Target, a DUF86 domain-containing protein from a Candidatus Diapherotrites archaeon: MTRDESLYISEILEQIELIQASVKGRQKTDFVKDLNLRDATIRRIEVIGEAAKSISEKTKAKHPKVSWKEISGTRDVLIHAYFGVDLNILWNIIKADLPLLKQQMKKIKEEQERL

Starting design, a 94-residue minibinder: SDAAEEARDLRIFLRYRRRASAFARELARHPGPINIGFVALALLAVISKKMRERRRRRRRGDDDDDDDDDDEREYEREFEREMRERRERYLRRR

The site spans target helices and loops, mainly between Pro64 and Gln104. The binder meets it with three helices and a loop. All structures and effects on binding here are computed, not measured, and may be mistaken. Each round mutates the template, the best binder so far, and is compared with it.

## Round 1

Problem: Binder Ser48 in helix 2 grazes target His80 and Tyr82, Arg55 packs against and hydrogen-bonds to Tyr82, and Arg93 in helix 3 has no lasting partner. What do S48Q, R55H and R93L do?

Solution: The variant is predicted to bind more tightly and becomes the template. Gln48 packs on target Ala81 and hydrogen-bonds to the backbone of Tyr82 and Phe83. His55 keeps only the Tyr82 packing, while Leu93 meets target Pro64 and Lys65. Glutamine's reach and leucine's nonpolar surface may both help.

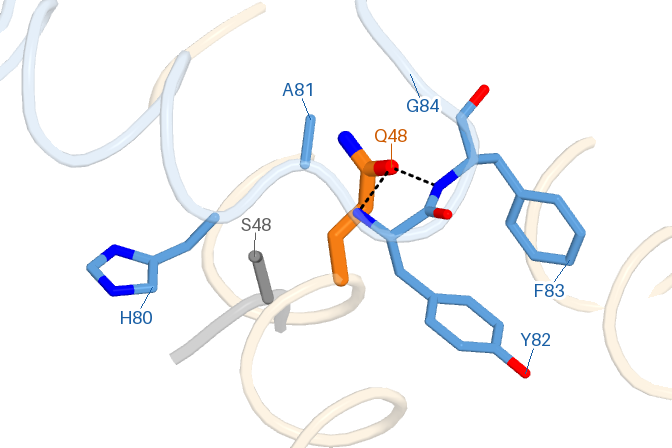
S48Q beside target His80 to Gly84, with the old side chain gray, the new one orange and target residues blue. Dashes in these pictures mark polar contacts in a single prediction; the text counts only contacts that most of the models share.

## Round 2

Problem: In helix 2, binder Phe38 nestles among target Ile45, Ile71, Thr74, Ile93, Asp97 and Leu98, while Arg52 lies against His80 and Tyr82. How do F38D and R52Y fare?

Solution: The design is predicted to bind far more weakly, and the template stays. No reliable placement emerges. Burying a negative charge in a greasy pocket beside target Asp97 is the likely cause, though R52Y may contribute.

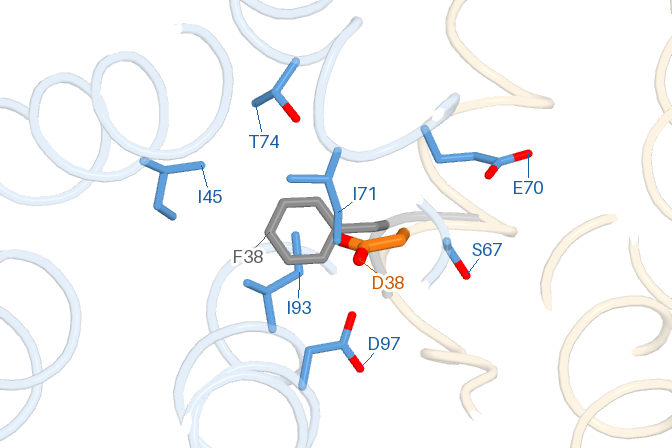
F38D laid onto the template's pose, near target Ile45, Ile71, Ile93 and Asp97.

## Round 3

Problem: Binder Glu6 in helix 1 skims target Phe83, and loop residue Asn35 packs against and hydrogen-bonds to target Ser67. What follows from E6R and N35Q?

Solution: Tighter binding is predicted, so both mutations carry forward. Arg6 packs on Phe83. Gln35 keeps the hydrogen bonds to Ser67, adds one to target Gln104, and touches Ile71 and Asp97. Its extra carbon probably lets it span the site, though the two mutations are not tested separately.

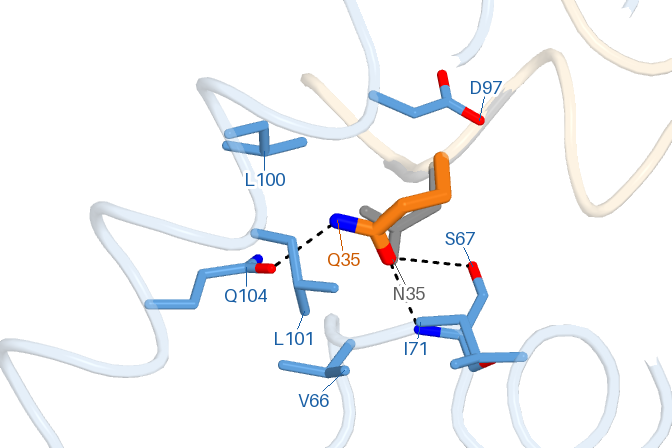
N35Q among target Ser67, Ile71, Asp97 and Gln104.

## Round 4

Problem: In helix 1, binder Arg17 forms a salt bridge with target Asp86, and Pro31 rests on target Lys65. What about R17K and P31V?

Solution: This pair is predicted to bind more tightly, giving a new template. Lys17 preserves the charge and the salt bridge, and Val31 makes a backbone hydrogen bond to Lys65. Such similar contacts do not readily explain the gain.

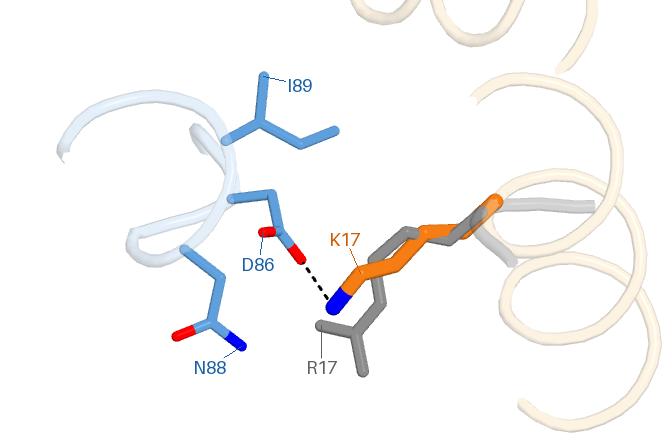
R17K near target Asp86, Asn88 and Ile89.

## Round 5

Problem: In helix 2, the backbone of binder Ile36 hydrogen-bonds to target Asp97, and Arg52 leans on target His80. What happens with I36P and R52K?

Solution: Predicted binding is about the same, and the template stands. Pro36, lacking a backbone NH, loses that bond. Lys52 keeps His80, adds target Tyr82 and hydrogen-bonds to the Ile79 backbone. Gains and losses may cancel.

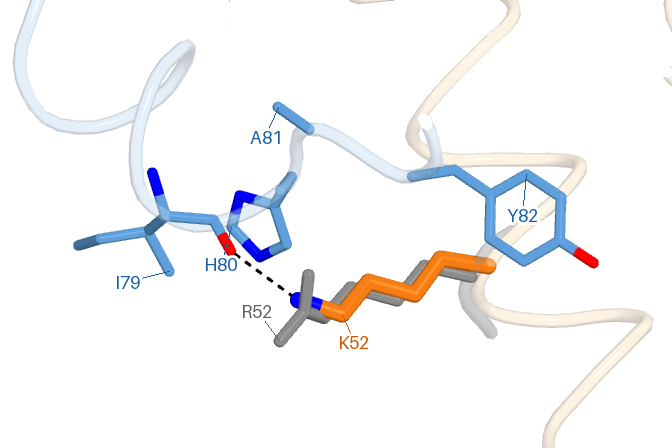
R52K beside target Ile79, His80, Ala81 and Tyr82.

## Round 6

Problem: Binder Phe13 in helix 1 packs on target Phe83, and Gly37 in helix 2 gives a backbone hydrogen bond to target Asp97. Do F13Y and G37A matter?

Solution: The prediction hardly moves, so neither is kept. Both old contacts survive, Tyr13 adds a hydrogen bond to target Asp86, and Ala37 touches target Asn92 and Ile93. These small additions seem to fit without contributing much.

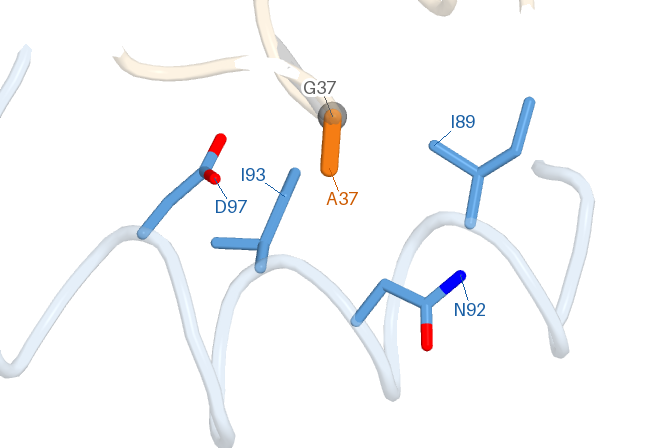
G37A near target Ile89, Asn92, Ile93 and Asp97.

## Round 7

Problem: Binder Pro33 in the loop touches target Leu100, and Val39 in helix 2 touches target Glu70. What do P33G and V39I bring?

Solution: The variant is predicted to bind about as tightly as the template, which remains. Gly33 trades Leu100 for a backbone hydrogen bond to target Gln104, perhaps an even exchange. The larger Ile39 finds no partner beyond Glu70.

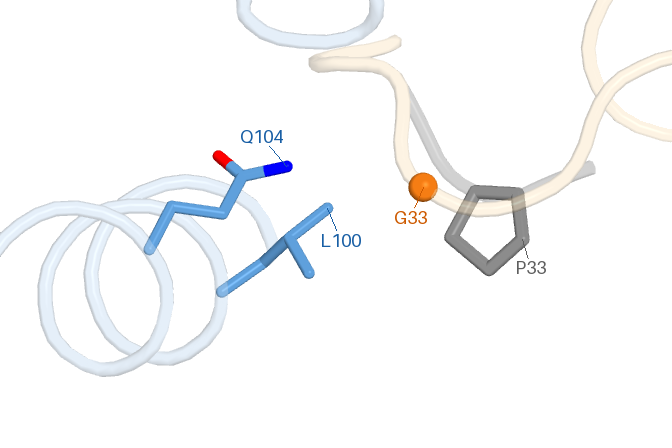
P33G beside target Leu100 and Gln104.

## Round 8

Problem: Binder Pro33 still rests on target Leu100, and Arg52 on target His80. How do P33G and R52K work together?

Solution: The template holds, with predicted binding essentially level. Gly33 again bonds to target Gln104, and Lys52 to the target's Ile79 backbone. Extra hydrogen bonds may gain little where water could serve equally well.

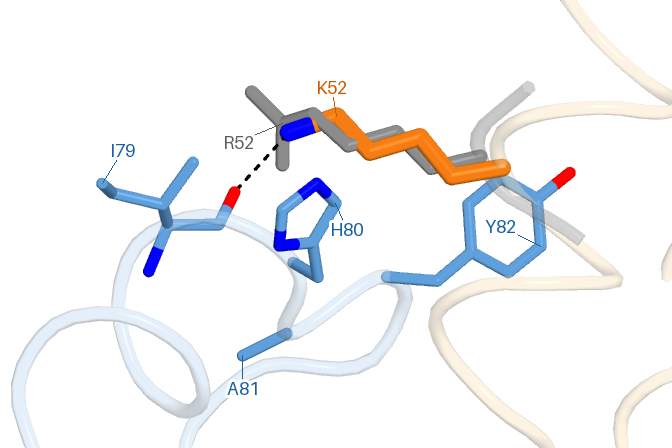
R52K with target Ile79 to Tyr82.

## Round 9

Problem: Binder Ile36, Val39 and Arg52 contact target Asp97, Glu70 and His80 respectively. What comes of combining I36P, V39I and R52K?

Solution: No real change in binding is predicted, and none is adopted. Pro36 only brushes Asp97, Ile39 stays on Glu70, and Lys52 repeats its added contacts. The backbone bond from position 36 appears dispensable in these combinations.

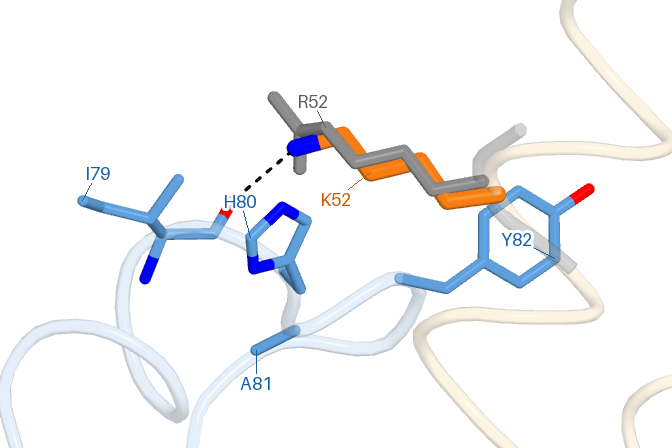
R52K alongside target Ile79, His80 and Tyr82.

## Round 10

Problem: Binder Gly37 and Phe38 both hydrogen-bond to target Asp97 through their backbones, Phe38 fills the pocket by target Ile71 and Ile93, and His55 touches target Tyr82. What do G37Y, F38N and H55I do?

Solution: Much weaker binding is predicted, so the template is retained. The binder has no dependable position on the target. As in round 2, a small polar residue replaces Phe38, suggesting that the pocket needs nonpolar bulk. Tyr37 may also crowd the target, and Ile55 cannot be excluded.

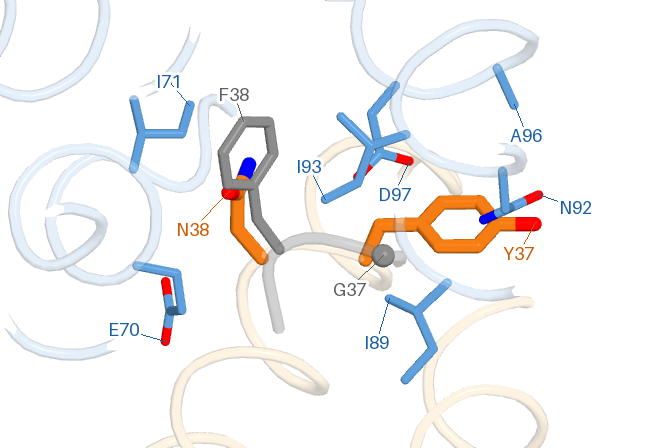
F38N and G37Y laid onto the template's pose, near target Ile71, Asn92, Ile93 and Asp97.

## Round 11

Problem: In helix 3, binder Arg89 pairs with target Glu70 but sits near the like-charged Lys69, while Leu93 covers target Pro64 and Lys65. What is the effect of R89H and L93A?

Solution: Binding is expected to stay similar, and the template is unchanged. His89 hydrogen-bonds to the Pro64 backbone, and Ala93 keeps only Pro64. Relief from repulsion may offset the lost salt bridge and packing.

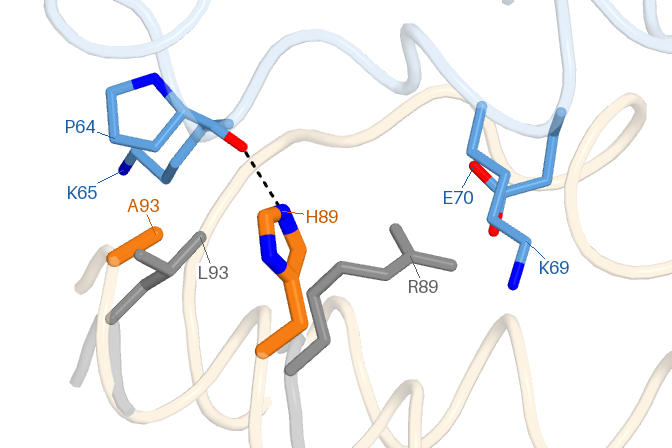
R89H and L93A near target Pro64, Lys65, Lys69 and Glu70.

## Round 12

Problem: In helix 2, binder Leu41 packs on target Val77 and Ile89, and Lys49 grazes target Asp76 and His80. Where do L41F and K49R lead?

Solution: They leave predicted binding much as it is and are set aside. Phe41 additionally reaches target Val85, Leu90 and Ile93, while Arg49 forms a salt bridge with Asp76 and packs on His80. The richer contacts do not explain the flat result.

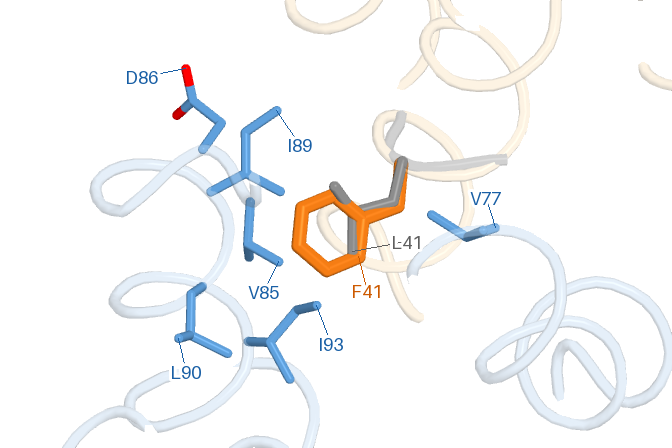
L41F among target Val77, Val85, Ile89, Leu90 and Ile93.

## Round 13

Problem: Binder Asp9 in helix 1 lies against target Phe83, and His55 in helix 2 against target Tyr82. How do D9Q and H55M compare?

Solution: The modelled binding roughly matches the template's, so neither carries forward. Gln9 and Met55 keep the same partners, suggesting that these rings accept varied neighbours.

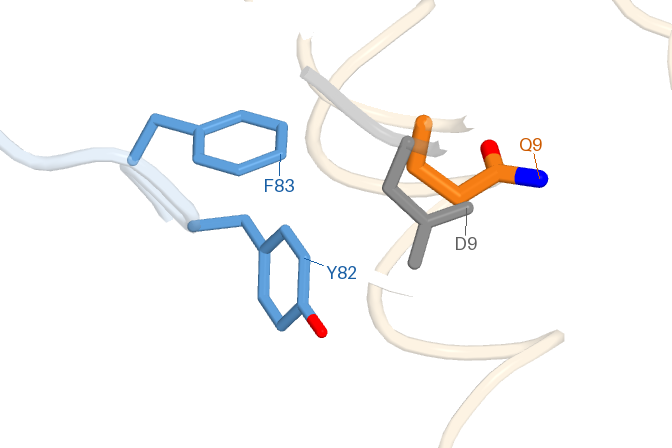
D9Q near target Tyr82 and Phe83.

## Round 14

Problem: Binder Gln48 hydrogen-bonds to the backbone of target Tyr82 and Phe83, while Arg86 and Arg89 in helix 3 pair with target Glu70, close to Lys69. What results from Q48R, R86N and R89K?

Solution: The design is predicted to bind more weakly, and the template stays. Arg48 loses those hydrogen bonds and lies on target Val77 and His80. Asn86 scarcely reaches Glu70, though Lys89 keeps its salt bridge. Binder Met51 and His55 also leave Tyr82, and binder Glu85 loses Lys69. A looser hold on either patch could be responsible.

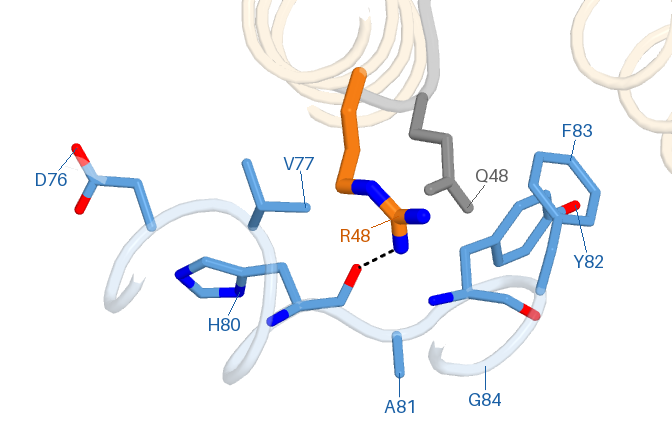
Q48R near target Val77, His80, Tyr82 and Phe83.

## Round 15

Problem: Binder Ser21 in helix 1 just brushes target Ile89, and Ile36 bonds to target Asp97 through its backbone. What do S21E and I36L do?

Solution: Neither tighter nor weaker binding is predicted, leaving the template in place. Glu21 remains marginal and Leu36 keeps the bond, so these side chains probably contribute little.

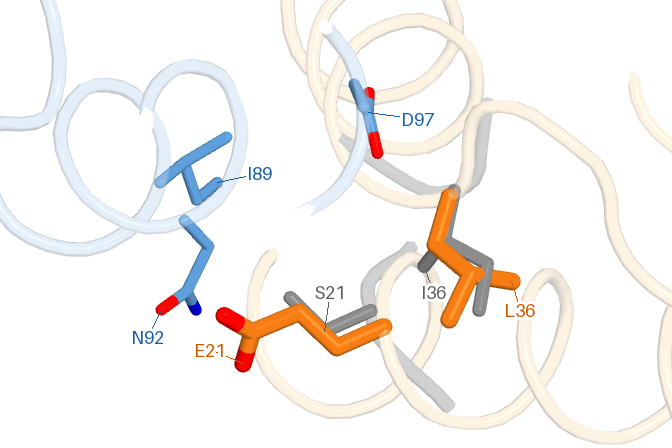
I36L and S21E near target Ile89, Asn92 and Asp97.

## Round 16

Problem: Binder Ile36 offers its backbone to target Asp97, and Glu85 in helix 3 forms a salt bridge with target Lys69. What about I36V and E85N?

Solution: Predicted binding is little changed, and the template remains. Val36 retains the bond, while Asn85 has no stable partner. Binder Arg86 no longer sits close to Lys69, which may compensate.

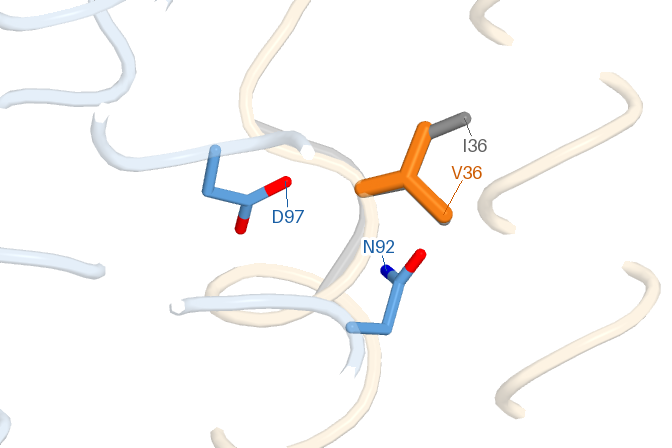
I36V beside target Asn92 and Asp97.

## What the target wants

The best design is the round 4 template, carrying E6R, R17K, P31V, N35Q, S48Q, R55H and R93L. It has a confidently modelled interface and is predicted to bind far more tightly than the start.

Final sequence: SDAAERARDLRIFLRYKRRASAFARELARHVGPIQIGFVALALLAVIQKKMRERHRRRRRGDDDDDDDDDDEREYEREFEREMRERRERYLRLR

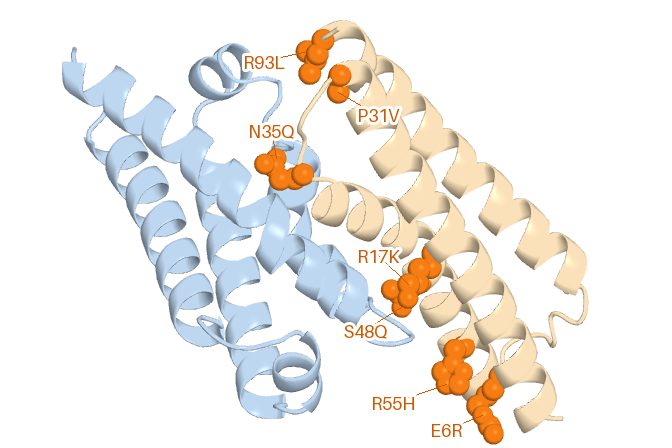
The final complex, with the target pale blue, the binder pale orange and side chains that differ from the start as orange spheres.

The predictions favor a large nonpolar side chain at binder position 38, with Phe filling the pocket of target Ile45, Ile71, Ile93 and Leu98. Around it, backbone NH groups at the start of helix 2 meet target Asp97, position 37 stays small, and Leu or Phe at 41 covers target Val77 and Ile89.

They also favor glutamine at binder 35, bridging target Ser67 and Gln104, and at 48, bonding to the backbone of target Tyr82 and Phe83. An aromatic ring at binder 13 suits target Phe83, and positive charges at 17 and 86 complement target Asp86 and Glu70. These preferences are inferred from mutations made in groups.

Binder positions 9, 33, 36, 39 and 85 tolerate the changes tried. The main thing to avoid is a small polar or charged residue at 38, with further caution over a bulky one at 37 or losing Gln48 and Arg86 together. Extra contacts alone do not ensure tighter predicted binding.